Fitting a small helical binder to a PadR family regulator

A protein surface that mixes aromatic rings and prolines with arginines and lysines poses an awkward chemical problem. A partner has to cover the nonpolar patches without stranding the nearby charges away from water. The target here, a bacterial PadR family transcriptional regulator, presented such a surface to a 71-residue minibinder. Structures and outcomes alike were computed by a predictive model, not measured.

Target sequence: MKCTKCACKGGYLEKFIQPTILKILFNEPRHGFYILSKLSESSVVDGNAPDPTGMYRMLKKMEAEGLLKSEWDKNNYSQPRRVYSITDEGRECLKEWSVTLDSYSKKINALSKEISELFKE

Starting binder sequence: DEELRKMALKYYNKAQKVLEKYEKTGELSDKELAALEAAYEILYDIRKQGFDPGEAYEKYSKKIQKVLKAQ

Modelled complex:
Amino acid sequence: MKCTKCACKGGYLEKFIQPTILKILFNEPRHGFYILSKLSESSVVDGNAPDPTGMYRMLKKMEAEGLLKSEWDKNNYSQPRRVYSITDEGRECLKEWSVTLDSYSKKINALSKEISELFKE
Amino acid sequence: DEELRKMALKYYNKAQKVLEKYEKTGELSDKELAALEAAYEILYDIRKQGFDPGEAYEKYSKKIQKVLKAQ
Repeated sequence: MKCTKCACKGGYLEKFIQPTILKILFNEPRHGFYILSKLSESSVVDGNAPDPTGMYRMLKKMEAEGLLKSEWDKNNYSQPRRVYSITDEGRECLKEWSVTLDSYSKKINALSKEISELFKE
Repeated sequence: DEELRKMALKYYNKAQKVLEKYEKTGELSDKELAALEAAYEILYDIRKQGFDPGEAYEKYSKKIQKVLKAQ
């Protein structure tokens, strides 16, 4: 049984894309390519980052939900870029994510230990 | 290099289809808008890295920018 995309191989960590984007934007605004680059480097995504179109769809969705805002960079006349920034609502969401992720980590660790015990001789 | 050229062509073609539909219908879905933004930024990055994307890509990048600003 060989499935590079099935959950048992760790291929679907899509739940963690939103908090990762909020983290990338926490301290200063970024253009979309920067976000894509940092998302692709994230250890939690581990090479399963969405393609560029998918990432921009996520950014648009998060903006519609009030977690982000965007504007055209006023300081680039010839090739302006859209710049994304986290909102106060986005910061509160990220704070809640930190609590949620800590809880997930503890539950996952406990389950991993229980499963490992099943394979002891 | 070859991967960047291949990606640029992919997003150039996607953007062309989206722009043609937009010119006929006046409508853009969220997915289509995201594809235009991806194409715009990919072409920008290729130029910043010193690769010559060609005159066609330059004209297309300006066309995409105009549509993105009009939303």

The binder met the target mainly through its second helix, with help from the first and third. Each trial made one mutation in the working design, meaning the best variant so far, and was judged against it.

The first trial examined A34W, in helix 2, and predicted binding was essentially unaffected. Alanine had rested against the target's T53, Y56 and R57, while tryptophan touched only the last two. Contacts elsewhere were both gained and lost, perhaps cancelling out, and A34 stayed.

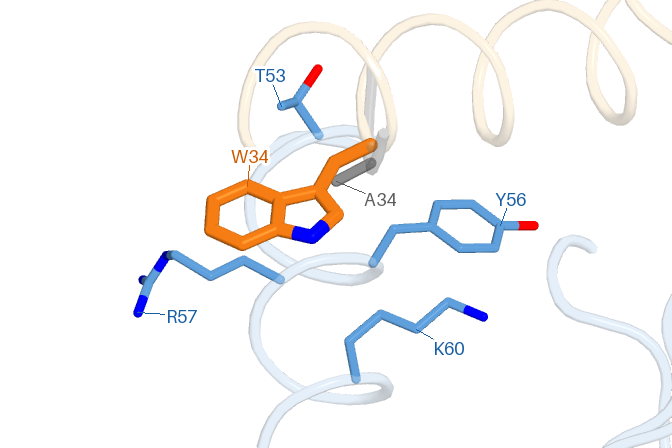
A34W beside target T53, Y56, R57 and K60, with the old side chain gray, the new one orange and target residues blue. These views use one predicted model apiece and draw its polar contacts as dashes; the description keeps to bonds found in a majority of the models.

D45E, in helix 2, was a large predicted improvement. Glutamate kept the aspartate's contact with target F33 and added a salt bridge to R81, plausibly helped by its extra methylene. Binder helix 1 also engaged more fully: L4 met target F33, M7 met P52, and Y11 hydrogen-bonded to the T53 backbone. E45 entered the working design.

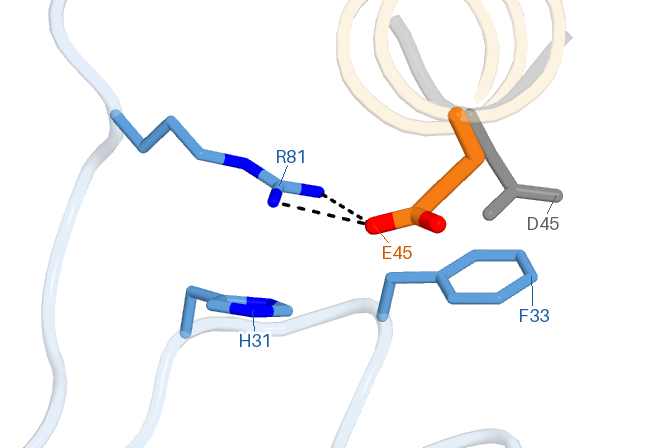
D45E with target H31, F33 and R81.

For modelled binding, R47T in helix 2 was neutral. Arginine had hydrogen-bonded to target Q79, whereas threonine found no lasting partner on the target. That bond appeared dispensable, though with nothing gained, R47 remained.

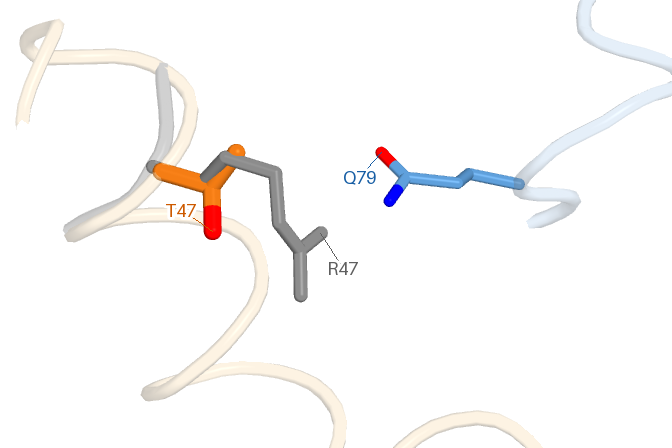
R47T with target Q79.

The E41D form of the binder was predicted to grip more tightly. The shorter acid, midway along helix 2, preserved the packing against target Y56 and the salt bridge to R81, while adding a hydrogen bond to Y56 and another from its own backbone to R81. Binder K14 gained a bond to target T53, although binder E37 lost one to Y84. Aspartate seemed to suit the spacing here and was carried forward.

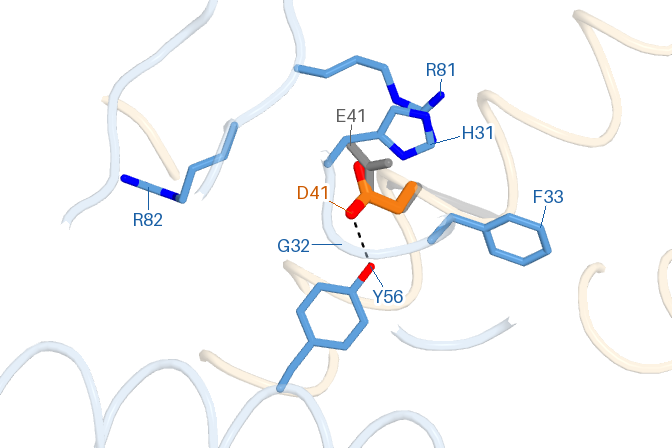
E41D among target H31, G32, F33, Y56, R81 and R82.

With I42N installed in helix 2, the design was expected to be a far inferior binder. Isoleucine had nestled against target F33 and P52, which asparagine only grazed. Binder L4, M7 and Y11 also lost their packing on those residues, suggesting that a polar amide unsettled a whole hydrophobic cluster. I42 was retained.

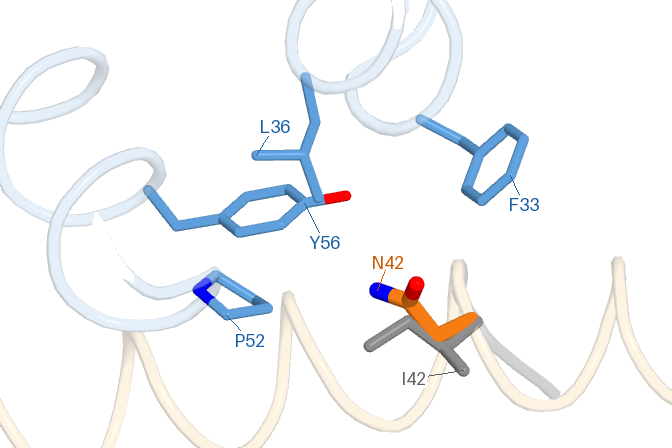
I42N near target F33, L36, P52 and Y56.

For K69M, in helix 3, the model expected binding to rise. Lysine had leaned on target W72, and methionine reached both W72 and P80, a sensible setting for a flexible, uncharged chain. Binder Y40 and Y44 gained hydrogen bonds to target Q79 and S78 respectively, though the backbone bond from binder D41 to R81 disappeared. M69 joined the working design.

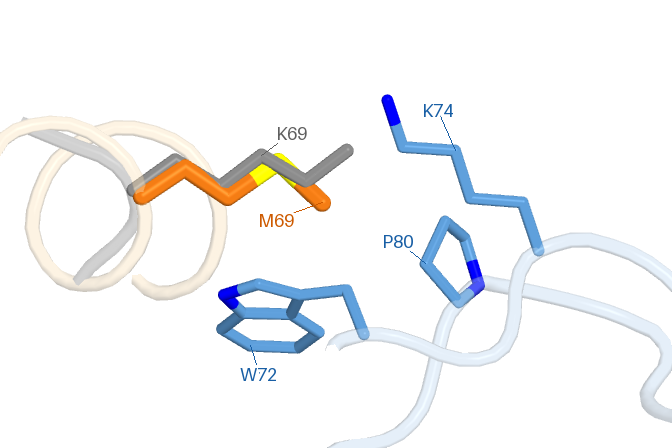
K69M with target W72, K74 and P80.

The next trial examined E45D, and predicted binding was diminished. In this background aspartate held both target F33 and the R81 salt bridge, so the bridge alone could not explain glutamate's advantage. Binder Y40 lost its bond to target Q79, and binder Y44 its bond to the S78 backbone. Perhaps the longer acid let the helix satisfy R81 and that loop together. E45 stayed.

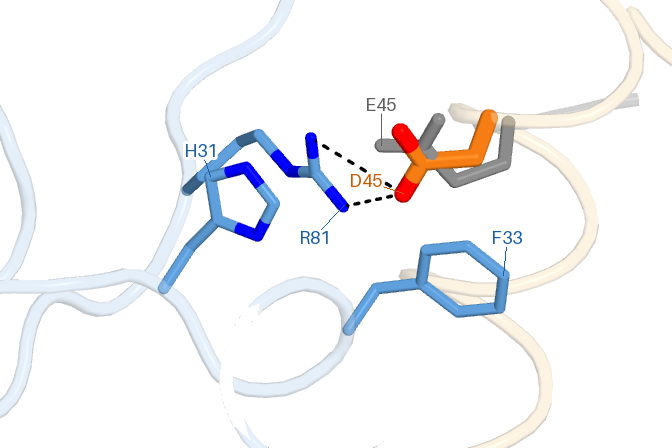
E45D with target H31, F33 and R81.

L33Q, in helix 2, was computed to be a probable wash. Leucine had scarcely reached target K60, while glutamine hydrogen-bonded to it. Such a bond may be worth little when water can serve both partners equally well, and the mutation was set aside.

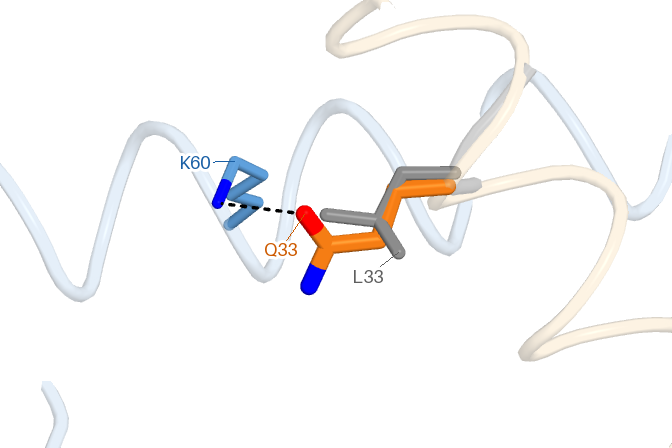
L33Q beside target K60.

For predicted binding, A38L in helix 2 was detrimental. Alanine had sat against target P52 and Y56. Leucine touched T53 as well, but binder Y11 and K14 lost their hydrogen bonds to that threonine. The added bulk probably crowded out helix 1, and A38 was kept.

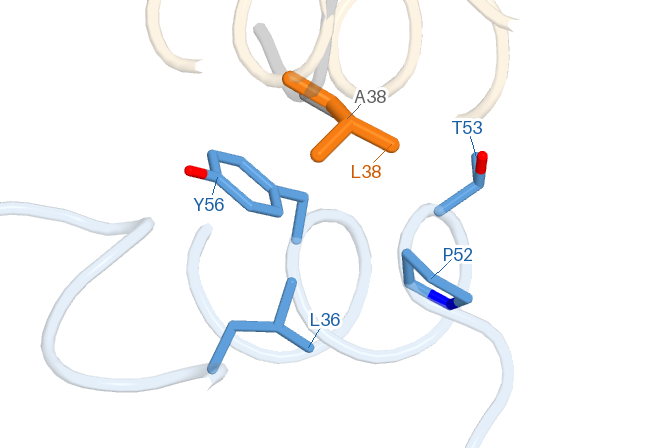
A38L among target L36, P52, T53 and Y56.

The Q65E form was modelled as gripping about as tightly as the working design. Either side chain at this helix 3 position lay against target P80. Binder Y40 and Y44 lost hydrogen bonds to target Q79 and S78 at no evident cost, a caution against using those bonds alone to explain earlier outcomes. Q65 remained.

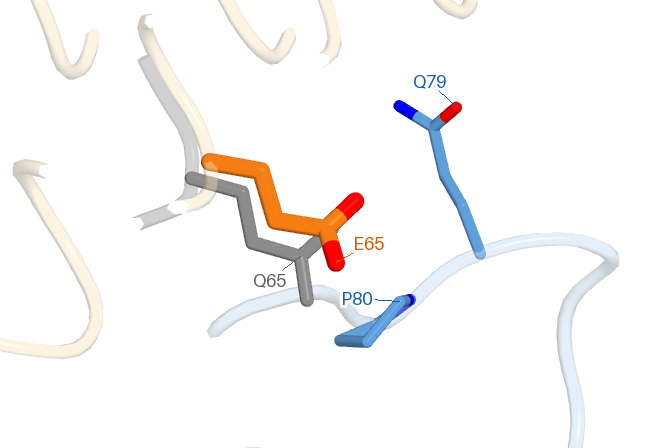
Q65E with target Q79 and P80.

With K31D installed near the start of helix 2, the design was predicted to be an equivalent binder. Lysine had lain against target R57, pairing like charges, and aspartate turned that contact into a salt bridge. The contacts did not explain why this brought no benefit. The working design kept K31.

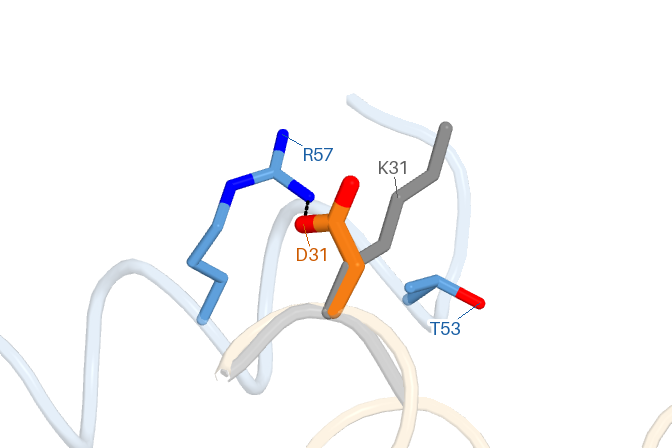
K31D near target T53 and R57.

For E37L, in helix 2, the model expected binding to hold. Leucine stayed against target Y56 but gave up the glutamate's packing and salt bridge with R82. That ion pair apparently contributed little, or nonpolar contact made up for it. E37 was left in place.

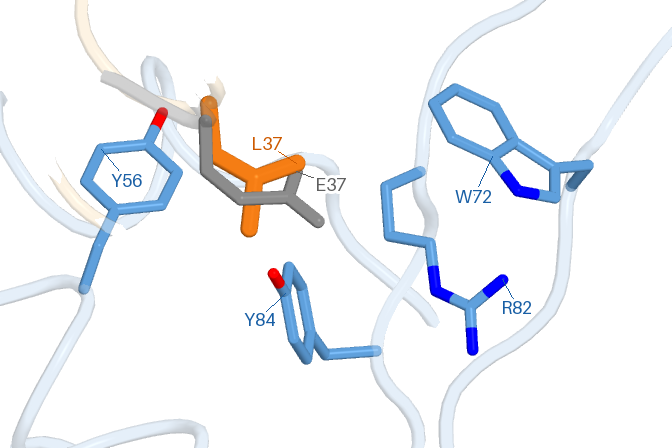
E37L with target Y56, W72, R82 and Y84.

Another trial examined K14R, in helix 1, and computed binding was about the same. Both long, positive side chains donated a hydrogen bond to target T53, so they seemed interchangeable. K14 stayed.

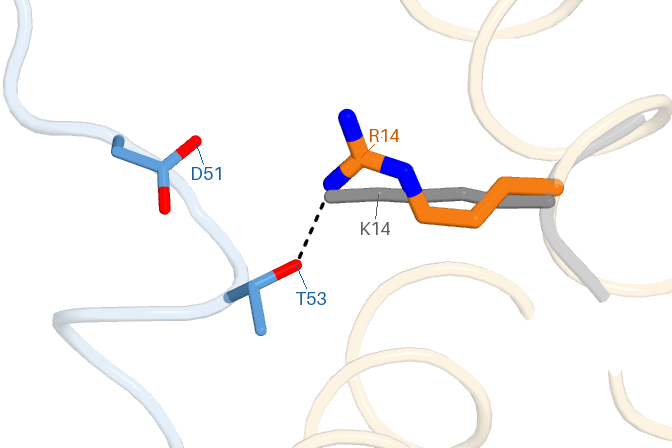
K14R beside target D51 and T53.

D41N was, by prediction, a probable impairment. Asparagine, nearly the same shape as aspartate, kept the packing and hydrogen bond with target Y56, but the salt bridge to R81 became an ordinary hydrogen bond. Binder Y40 also lost its packing on target W72 and its bond to Q79. Together with the glutamate comparison, this suggested that both charge and length mattered, and D41 was retained.

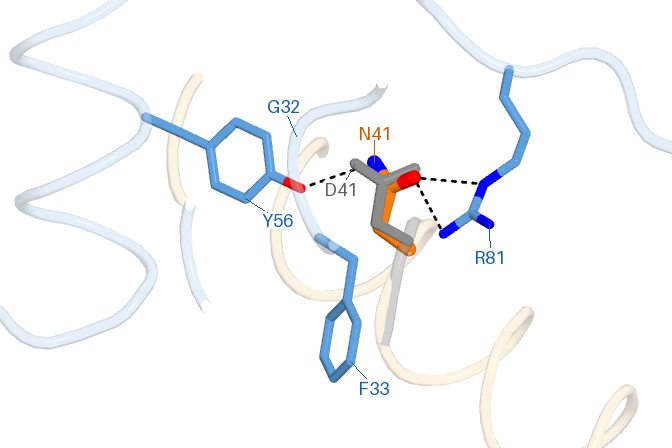
D41N among target G32, F33, Y56 and R81.

For modelled binding, A38E was harmful. Glutamate kept the alanine's contacts with target P52 and Y56 and added packing and a hydrogen bond with T53. However, binder L4 came away from target F33, and M7 and Y11 stopped packing against P52. As with leucine, a local gain seemed to come at the expense of helix 1, and the mutation was dropped.

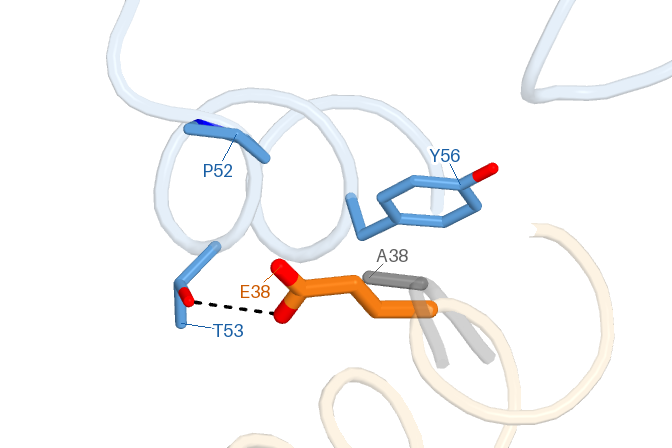
A38E with target P52, T53 and Y56.

The A38H form was predicted to grip far less tightly. Histidine touched target P52 and Y56 just as alanine had, yet binder L4, M7 and Y11 again lost their packing. Nonpolar, acidic and aromatic replacements had all fared worse, pointing to size as the shared problem, with a rigid ring perhaps the hardest to accommodate. Alanine stayed.

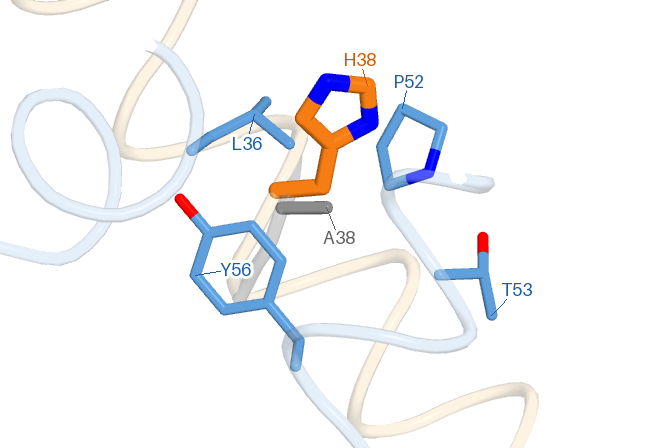
A38H among target L36, P52, T53 and Y56.

The best variant in the series was D45E+E41D+K69M. Its predicted binding ranked far above that of the starting design, and its interface was modelled with confidence.

Final binder sequence: DEELRKMALKYYNKAQKVLEKYEKTGELSDKELAALEAAYDILYEIRKQGFDPGEAYEKYSKKIQKVLMAQ

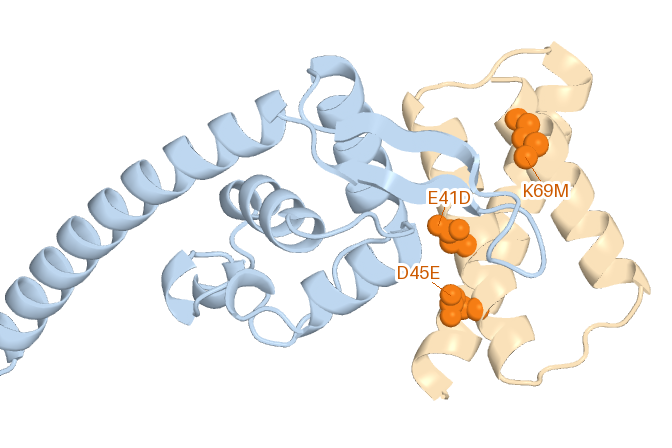
The whole final complex, with the target pale blue, the binder pale orange and the side chains changed by D45E+E41D+K69M as orange spheres.

Overall, the predictions favored a binder that met target R81 with two acids of different lengths: a short aspartate at binder position 41, which also bonded to target Y56, and a longer glutamate at 45, which also lay against target F33. They favored nonpolar cover on either side, with isoleucine at 42 over target F33 and P52, and methionine at 69 over target W72 and P80. Position 38 did best as a small alanine, apparently leaving room for binder L4, M7, Y11 and K14 to settle on the target. Binder Y40 and Y44 lined the target loop from Y77 to P80, although neither was varied.

Changes at binder positions 14, 31, 33, 34, 37, 47 and 65 made little predicted difference, even when a hydrogen bond or salt bridge came or went. What the predictions argued against was bulk at 38, a polar amide at 42, a neutral or longer side chain at 41, and a shorter acid at 45.